# A helical minibinder on a TY-Chap domain

A binder at this site must cover a chemically mixed surface. Nonpolar side chains on the target's β-strands lie among acidic and polar groups, bordered by loops containing glycine and proline. The problem is to shield the greasy patches from water without leaving a nearby charge or hydrogen-bonding group short of a partner.

The target is a TY-Chap N-terminal domain-containing protein from Pseudonocardia, and the binder is an 87-residue miniprotein that meets it with two helices. All structures and outcomes here are computational predictions, untested by experiment.

Target sequence: MDDVRRVVARALHDTRDGGTAVLGADSGARGVVQWICFGSDGYLIDVPDPARCRGGLLRRMWRRSEPDPDGLSDEQVRGLQRLGFGPGDHGYERHTRADELGHDQLVHLIVSALDVVGLDGEPVSAEVF

Starting binder: GRTPDEIFYLEIRIYAFYTLSEKNDRRFEERLAFVLSSGVDDPEEREAVLEQMVEAYEEKSEKFERYIEYLEELLEEVEEELEEEEQ

The predicted pose of the binder on its target:
Amino acid sequence: MDDVRRVVARALHDTRDGGTAVLGADSGARGVVQWICFGSDGYLIDVPDPARCRGGLLRRMWRRSEPDPDGLSDEQVRGLQRLGFGPGDHGYERHTRADELGHDQLVHLIVSALDVVGLDGEPVSAEVF
Amino acid sequence: GRTPDEIFYLEIRIYAFYTLSEKNDRRFEERLAFVLSSGVDDPEEREAVLEQMVEAYEEKSEKFERYIEYLEELLEEVEEELEEEEQ
């Protein structure tokens, strides 16, 4: 958990002036937590639902005949909702204002979301730009 | 060696970045509408804000496009290699 917390904290710091981050397990396990920082306008934090990427949105990803990966379970959805995420076009989203949550609160929120999507205790990495 | 898990990993990443790019587009559209409607009264300030917004948006969109294209090319490479190994 401290390693995950450090990765999240670093990614938040690196994106604070308008960057984006995608966080997932090094193992390739399912589940992604991502965000866009809009500077003074706050954050859009998003948990994409993997099953939706197989609904024909990206035909290149779906040219194989293999089954789609499982989406978010009902338990996971309820967990995200308890964290303030609501349904969006491609998964579950939470919008925060810049003055709504401090740095440590944002770290806690994102770590909690990672836990909900099954990445607790997993080594995670961030792609930032 | 390529594996099916590597394909799934890349598919999820590509999807994630596509969804971020779409949200970035939506946010820009919302901000643009706000600034143009009455969010910034001073004409000189409004022009400066618009210039900054457009430049930042174009730069970020180009980064999304380049990275997604890179991941898609990598996915194609991995899929081709895996198919060859299975034949």
């Amino acid at each position: 958990m401290d390693d995950v917390r450090r990765v999240v904290a670093r990614a938040l710091h690196d994106t604070r002036d308008g960057g984006t981050a995608v966080l997932g397990a090094d193992s390739g396990a399912r589940g992604v937590v991502q965000w866009i920082c809009f500077g003074s306008d706050g954050y859009l934090i998003d948990v994409p639902d993997p099953a939706r990427c197989r609904g024909g949105l990206l035909r290149r990803m779906w040219r194989r005949s293999e089954p789609d990966p499982d989406g978010l379970s009902d338990e996971q959805v309820r967990g995200l909702q308890r964290l303030g995420f609501g349904p969006g076009d491609h998964g579950y989203e939470r919008h925060t204002r810049a003055d709504e949550l401090g740095h440590d609160q944002l770290v806690h929120l994102i770590v909690s979301a990672l836990d909900v999507v099954g990445l607790d205790g997993e080594p995670v990495s961030a792609e930032v730009f | 060696g390529r594996t099916p898990d590597e394909i799934f990993y890349l598919e999820i990443r590509i999807y994630a970045f596509y969804t971020l790019s779409e949200k970035n587009d939506r946010r820009f559209e919302e901000r643009l509408a706000f600034v143009l409607s009455s969010g910034v009264d001073d004409p000189e300030e409004r022009e400066a804000v618009l210039e900054q917004m457009v430049e930042a948006y174009e730069e970020k969109s180009e980064k999304f496009e380049r990275y997604i294209e890179y991941l898609e090319e990598l996915l194609e490479e991995v899929e081709e290699e895996l198919e060859e190994e299975e034949q």

Each round changes the binder and compares the result with the baseline, the best design up to that point.

## Round 1: I7E

I7E, early in the first helix, brings a large predicted loss. The binder's Ile7 lies against the target's Arg64, but the glutamate variant has no reliably modelled placement. Glutamate could in principle pair with arginine, so this contact alone does not explain the result; the hydrocarbon surface of isoleucine may matter more than a possible salt bridge.

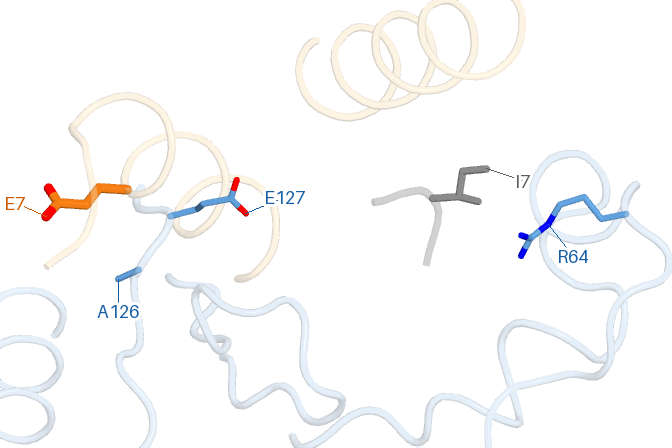
I7E overlaid on the baseline pose near target Arg64, Ala126 and Glu127, with the old side chain gray, the new one orange and target residues blue. These views use one predicted model apiece and draw its polar contacts as dashes; the text goes by what most predictions agree on, which may be fewer bonds.

## Round 2: I14L, Y18F and L20F

With I14L, Y18F and L20F together in the first helix, computed binding goes down. In the baseline, Ile14 touches the target's Met61, Tyr18 has no consistent partner, and Leu20 rests on the target's Gln34 and Ile36. The variant's position is uncertain, and this round cannot apportion the loss among the changes.

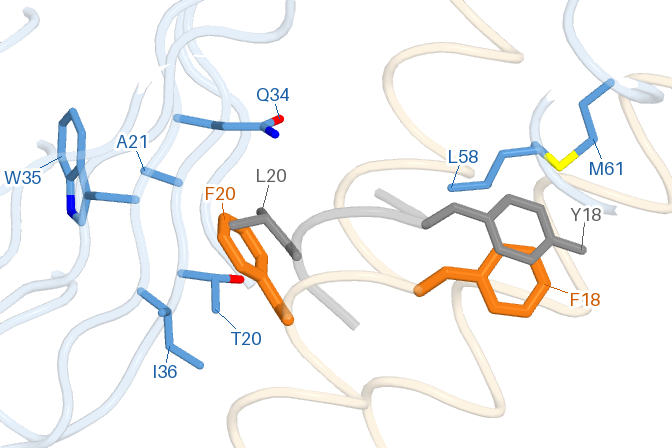
L20F and Y18F with target Gln34, Ile36, Leu58 and Met61.

## Round 3: Y18F

Y18F alone leaves predicted binding about level. Without the hydroxyl, the ring gains a contact with the target's Leu57, where tyrosine had no lasting partner. This nonpolar contact apparently adds little, and the baseline keeps Tyr18.

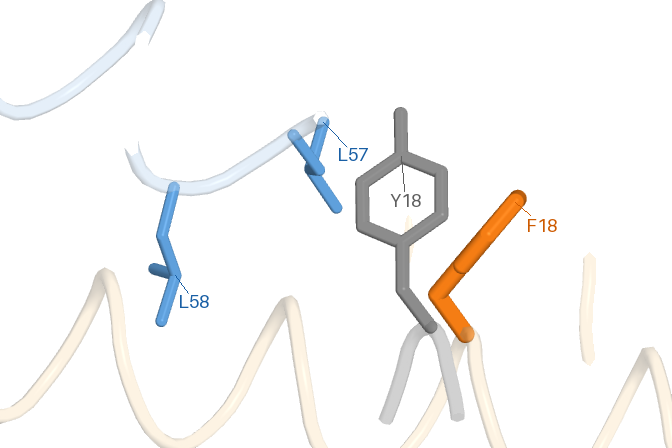
Y18F beside target Leu57 and Leu58.

## Round 4: Y67I

The predicted effect of Y67I, in the second helix, is neutral. Tyr67 hydrogen-bonds to the target's Glu127 and lies against both it and Phe129, whereas isoleucine keeps only the Phe129 contact. The hydrogen bond therefore seems dispensable, perhaps because water serves the carboxylate equally well. The change is not adopted.

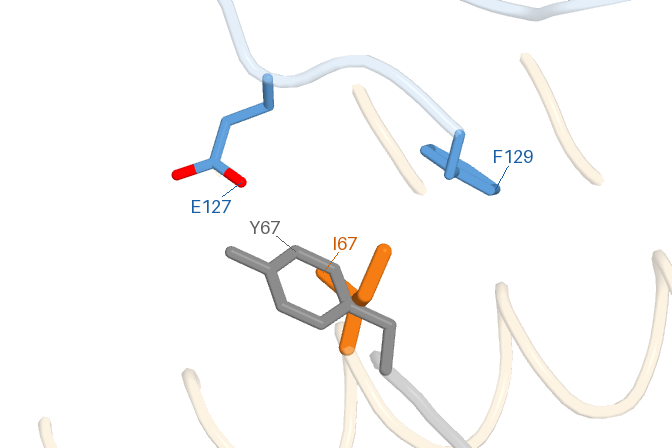
Y67I with target Glu127 and Phe129.

## Round 5: F64Y

F64Y is predicted to bind far worse. The binder's Phe64, in the second helix, nestles against the target's Thr20 and Phe129; with tyrosine, no dependable arrangement emerges. The only addition is a hydroxyl, which may crowd this spot or become buried without a hydrogen-bond partner.

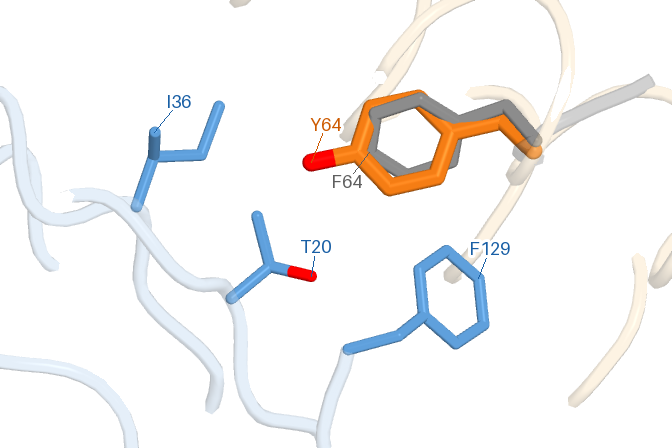
F64Y overlaid on the baseline pose, with target Thr20, Ile36 and Phe129.

## Round 6: K60I

K60I gives a predicted loss. Lys60, in the second helix, hydrogen-bonds to the backbone of the target's loop residue Gly18. The variant's contacts cannot be read with confidence, but an isoleucine side chain has no donor, so losing that bond is a plausible cause.

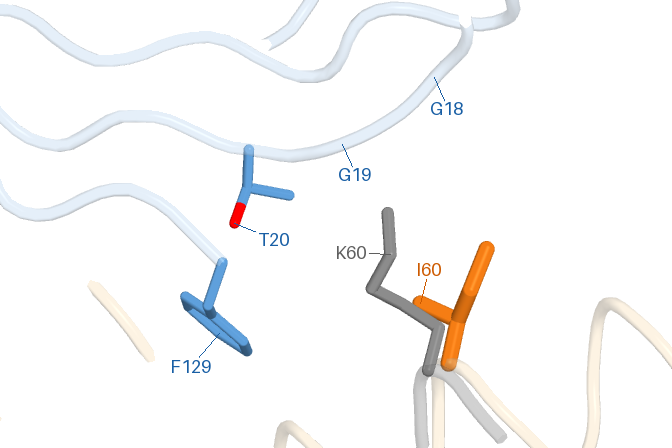
K60I near target Gly18, Gly19 and Thr20.

## Round 7: I12M

Computed binding holds roughly steady with I12M. Ile12, in the first helix, touches the target's Pro50, and the longer, flexible methionine keeps that contact while also reaching Val32. The extra reach brings no evident benefit, so isoleucine stays.

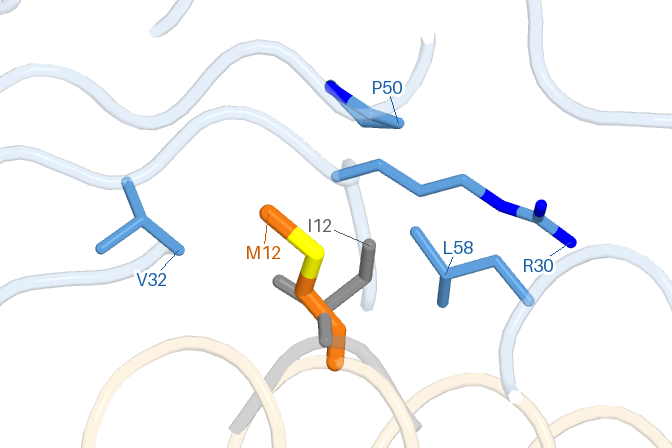
I12M with target Val32 and Pro50.

## Round 8: F17K

For F17K, the predicted effect is strongly negative. The binder's Phe17 lies across Val22, Glu127 and Phe129 on the target's strands, and the lysine variant finds no well-defined position. Although Glu127 offers an opposite charge, stripping water from lysine beside valine and phenylalanine probably costs more than any pairing returns.

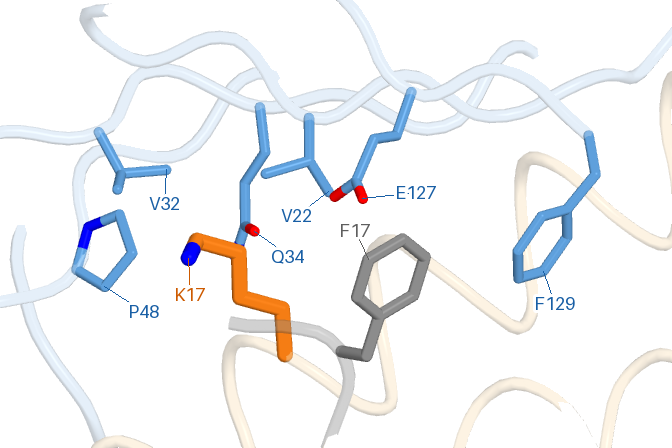
F17K overlaid on the baseline pose, with target Val22, Glu127 and Phe129.

## Round 9: L20H

L20H produces a large predicted loss. The binder's Leu20 covers the target's strand residues Gln34 and Ile36, while the histidine variant cannot be placed reliably. A rigid, polar ring is likely a poor match in both shape and chemistry for a surface that includes isoleucine.

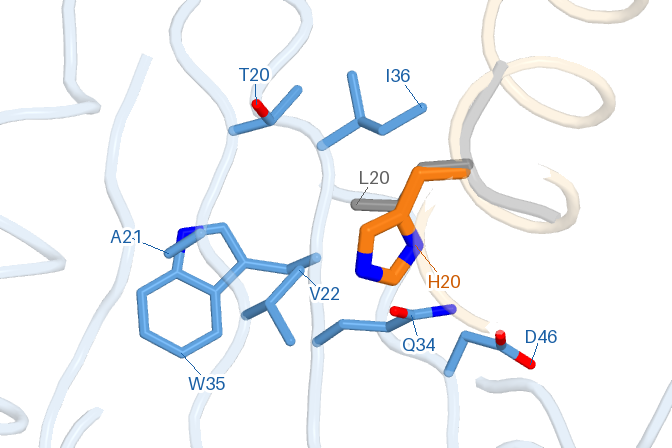
L20H overlaid on the baseline pose, with target Gln34, Ile36 and Asp46.

## Round 10: L20N

Computed binding also goes down with L20N, though less steeply. Asparagine roughly keeps leucine's outline but presents an amide where hydrocarbon met the target's Gln34 and Ile36. Its contacts are unresolved, yet the loss suggests that shape alone is insufficient here.

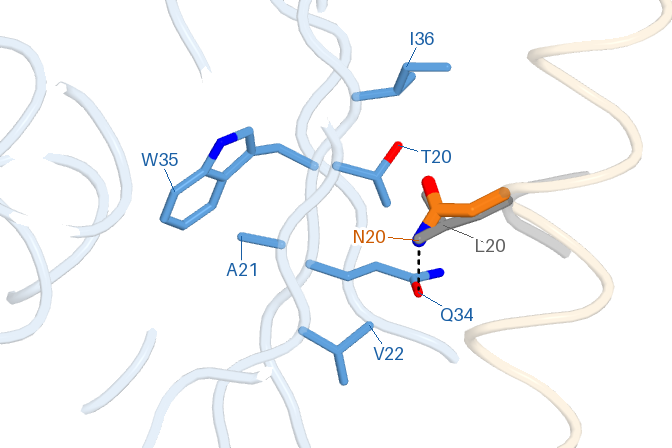
L20N near target Val22, Gln34 and Ile36.

## Round 11: L20F

L20F by itself is predicted to bind worse, again with an uncertain placement. Phenylalanine is nonpolar, but its broad ring may not fit where leucine meets the target's Gln34 and Ile36. Taken together, the replacements suggest that this position needs both nonpolar character and moderate size. L20F could also account for the loss in round 2.

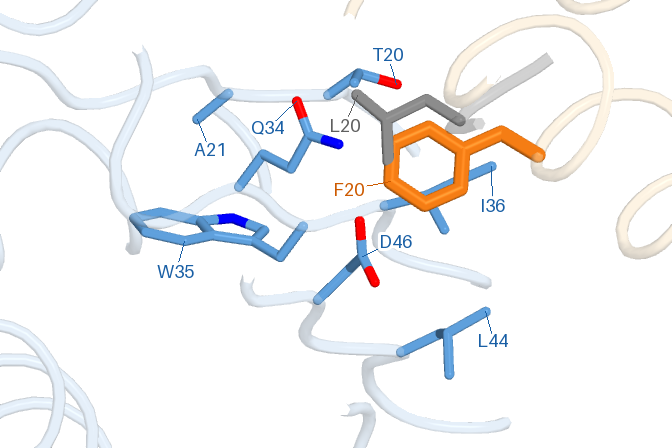
L20F with target Gln34, Ile36, Leu44 and Asp46.

## Round 12: L20F, Y67R and E79N

The combination of L20F, Y67R and E79N has a negative predicted effect. It replaces the leucine over the target's Gln34 and Ile36, the tyrosine by Glu127 and Phe129, and a second-helix glutamate that only grazes Arg64. No trustworthy new contacts emerge. Since L20F loses on its own, the other changes cannot be judged beyond their failure to rescue it.

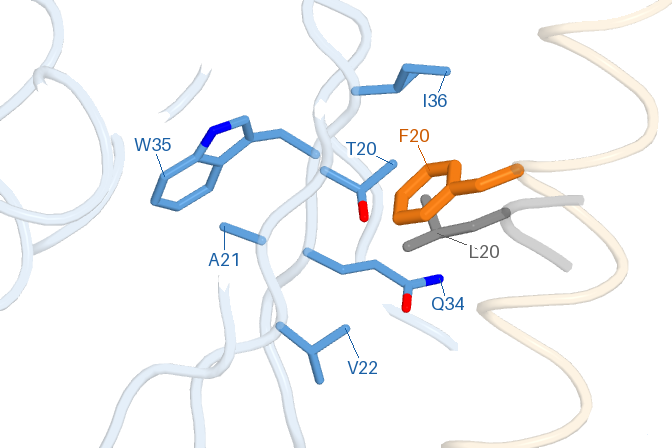
L20F near target Val22, Gln34 and Ile36.

## Round 13: R27E

R27E leads to a predicted loss. Arg27, farther along the first helix, leans on the target's Phe38 and forms a salt bridge with Asp41. The variant's binding mode is unclear, but reversing the charge would be expected to turn that attraction into repulsion.

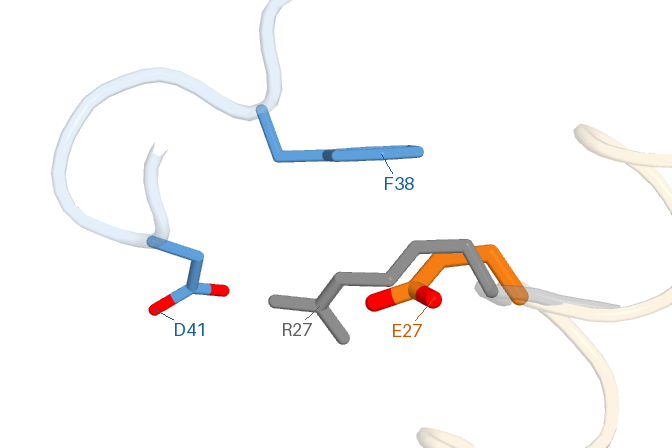
R27E with target Phe38 and Asp41.

## Round 14: Y18M

Y18M makes little predicted difference. Methionine reaches the target's Leu57 and Met61, whereas tyrosine has no persistent contact. As with phenylalanine, added nonpolar contact does not translate into a gain, suggesting that this position is peripheral. Tyr18 remains.

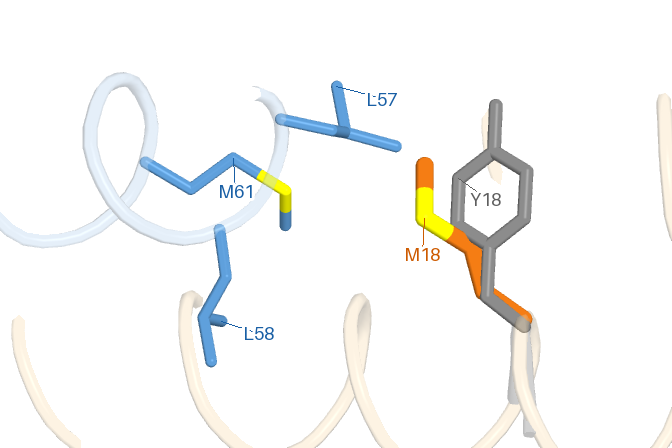
Y18M with target Leu57, Leu58 and Met61.

## Round 15: I12F

With I12F, computed binding goes down. The isoleucine contact with the target's Pro50 gives way to a poorly determined complex. Since methionine is tolerated, the likely difficulty is the width and rigidity of the ring.

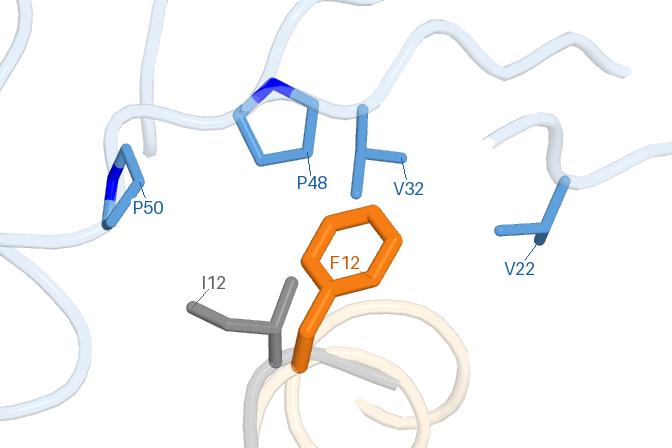
I12F overlaid on the baseline pose, with target Val32, Pro48 and Pro50.

## Round 16: F17V

F17V brings a predicted gain. Where phenylalanine presses against the target's Val22, Glu127 and Phe129, valine only brushes Val22, Gln34 and Phe129. The binder's Arg13 also loses its salt bridge to Glu127.

These reduced contacts do not explain the improvement. One possibility is that a smaller side chain lets the helix settle more comfortably while staying nonpolar, unlike the lysine of round 8. F17V enters the baseline.

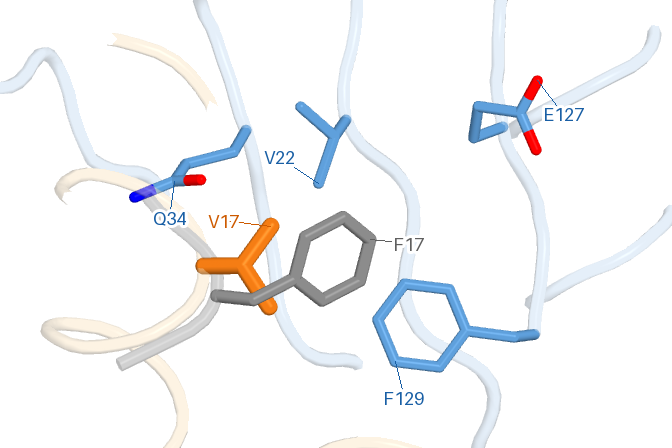
F17V with target Val22, Gln34, Glu127 and Phe129.

## Round 17: Y15W

Y15W, added to the Val17 baseline, is predicted to bind far better. Tyr15, in the first helix, contacts the target's Pro48, Cys53, Leu58 and His90 and hydrogen-bonds to the His90 backbone. Tryptophan gives up that bond and Leu58, but keeps the other contacts and extends along the loop to Asp49, Pro50 and Arg52. Its broad indole probably suits the proline rings and the neighbouring loop surface.

Elsewhere, the binder's Ile12 gains contact with the target's Cys53, and the binder's Asn24 and Lys60 reach the target's Ile36. Hydrogen bonds from binder Thr19 to target Gln34 and from binder Glu22 to target His90 disappear. Better packing seems to outweigh the lost bonds, and Y15W is carried forward.

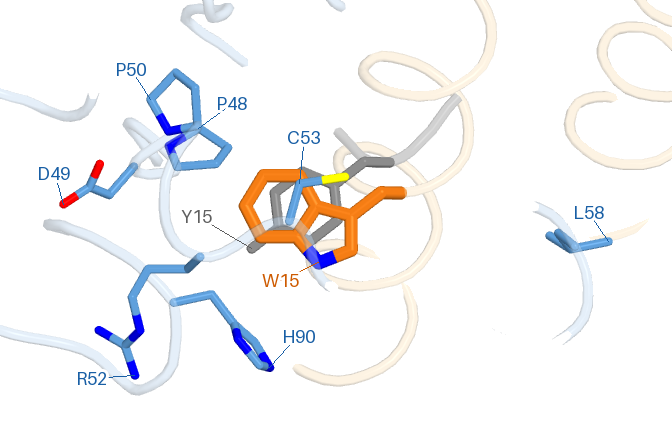
Y15W with target Pro48, Asp49, Pro50, Arg52, Cys53 and His90.

## Round 18: R27H, K63G and E86A

Together, R27H, K63G and E86A make computed binding go up. His27 keeps arginine's contact with the target's Phe38 and lies against Asp41, with a hydrogen bond replacing the salt bridge. In the second helix, Gly63 retains only a trace of lysine's contact with the target's Phe129, and position 86 stays clear of the target with either side chain.

The binder's Val17 and Tyr67 now rest against the target's Val22, and its Ile12 shifts from Cys53 to Pro50. The gain may reflect this reseating, but no single change can be credited. All three are kept.

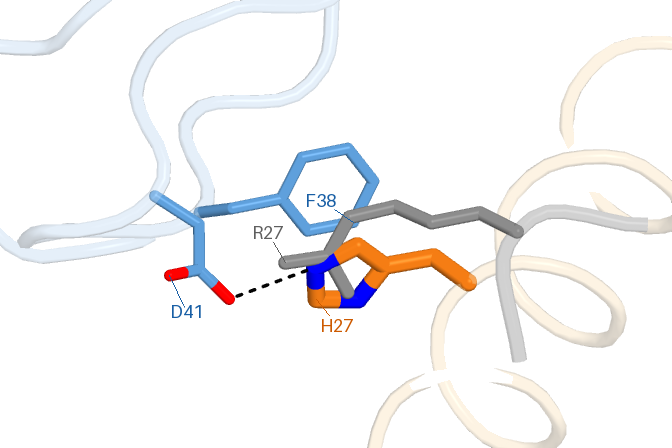
R27H with target Phe38 and Asp41.

## The resulting design

The best design carries Y15W, F17V, R27H, K63G and E86A. It is predicted to bind far better than the starting binder, with a confidently modelled interface.

Final binder: GRTPDEIFYLEIRIWAVYTLSEKNDRHFEERLAFVLSSGVDDPEEREAVLEQMVEAYEEKSEGFERYIEYLEELLEEVEEELEEEAQ

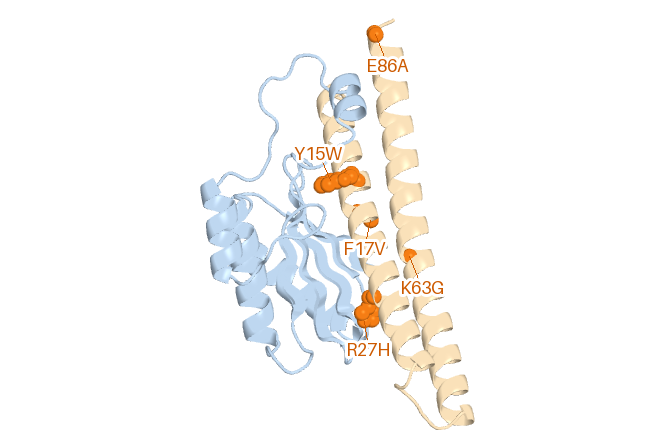
The whole final complex, with the target pale blue, the binder pale orange and side chains that differ from the start as orange spheres.

## What this target asks of a binder

The predictions favor nonpolar surfaces sized to each part of the site. Binder position 15 does best with tryptophan spread along the target's loop from Pro48 to Cys53. Over the strands, the preferred residues are a small valine at 17 against the target's Val22, leucine at 20 against Gln34 and Ile36, and phenylalanine at 64 against Thr20, Ile36 and Phe129. Isoleucine suits position 7, and either isoleucine or methionine suits 12.

Among polar contacts, the predictions favor lysine at 60 for the target's backbone at Gly18 and Cys37, and a hydrogen-bond donor at 27 for Asp41. The final model also pairs the binder's Lys23 with target Asp46 and Glu93, its Arg26 with Asp89, and its Arg31 with Asp41, although these binder positions are never varied. Positions 18 and 67 tolerate the nonpolar replacements tried singly.

The changes to avoid, on these predictions, are glutamate at 7 or 27, lysine at 17, polar residues at 20, phenylalanine at 12 or 20, isoleucine at 60 and an added hydroxyl at 64. Across this site, a good fit appears to matter more than simply adding contacts.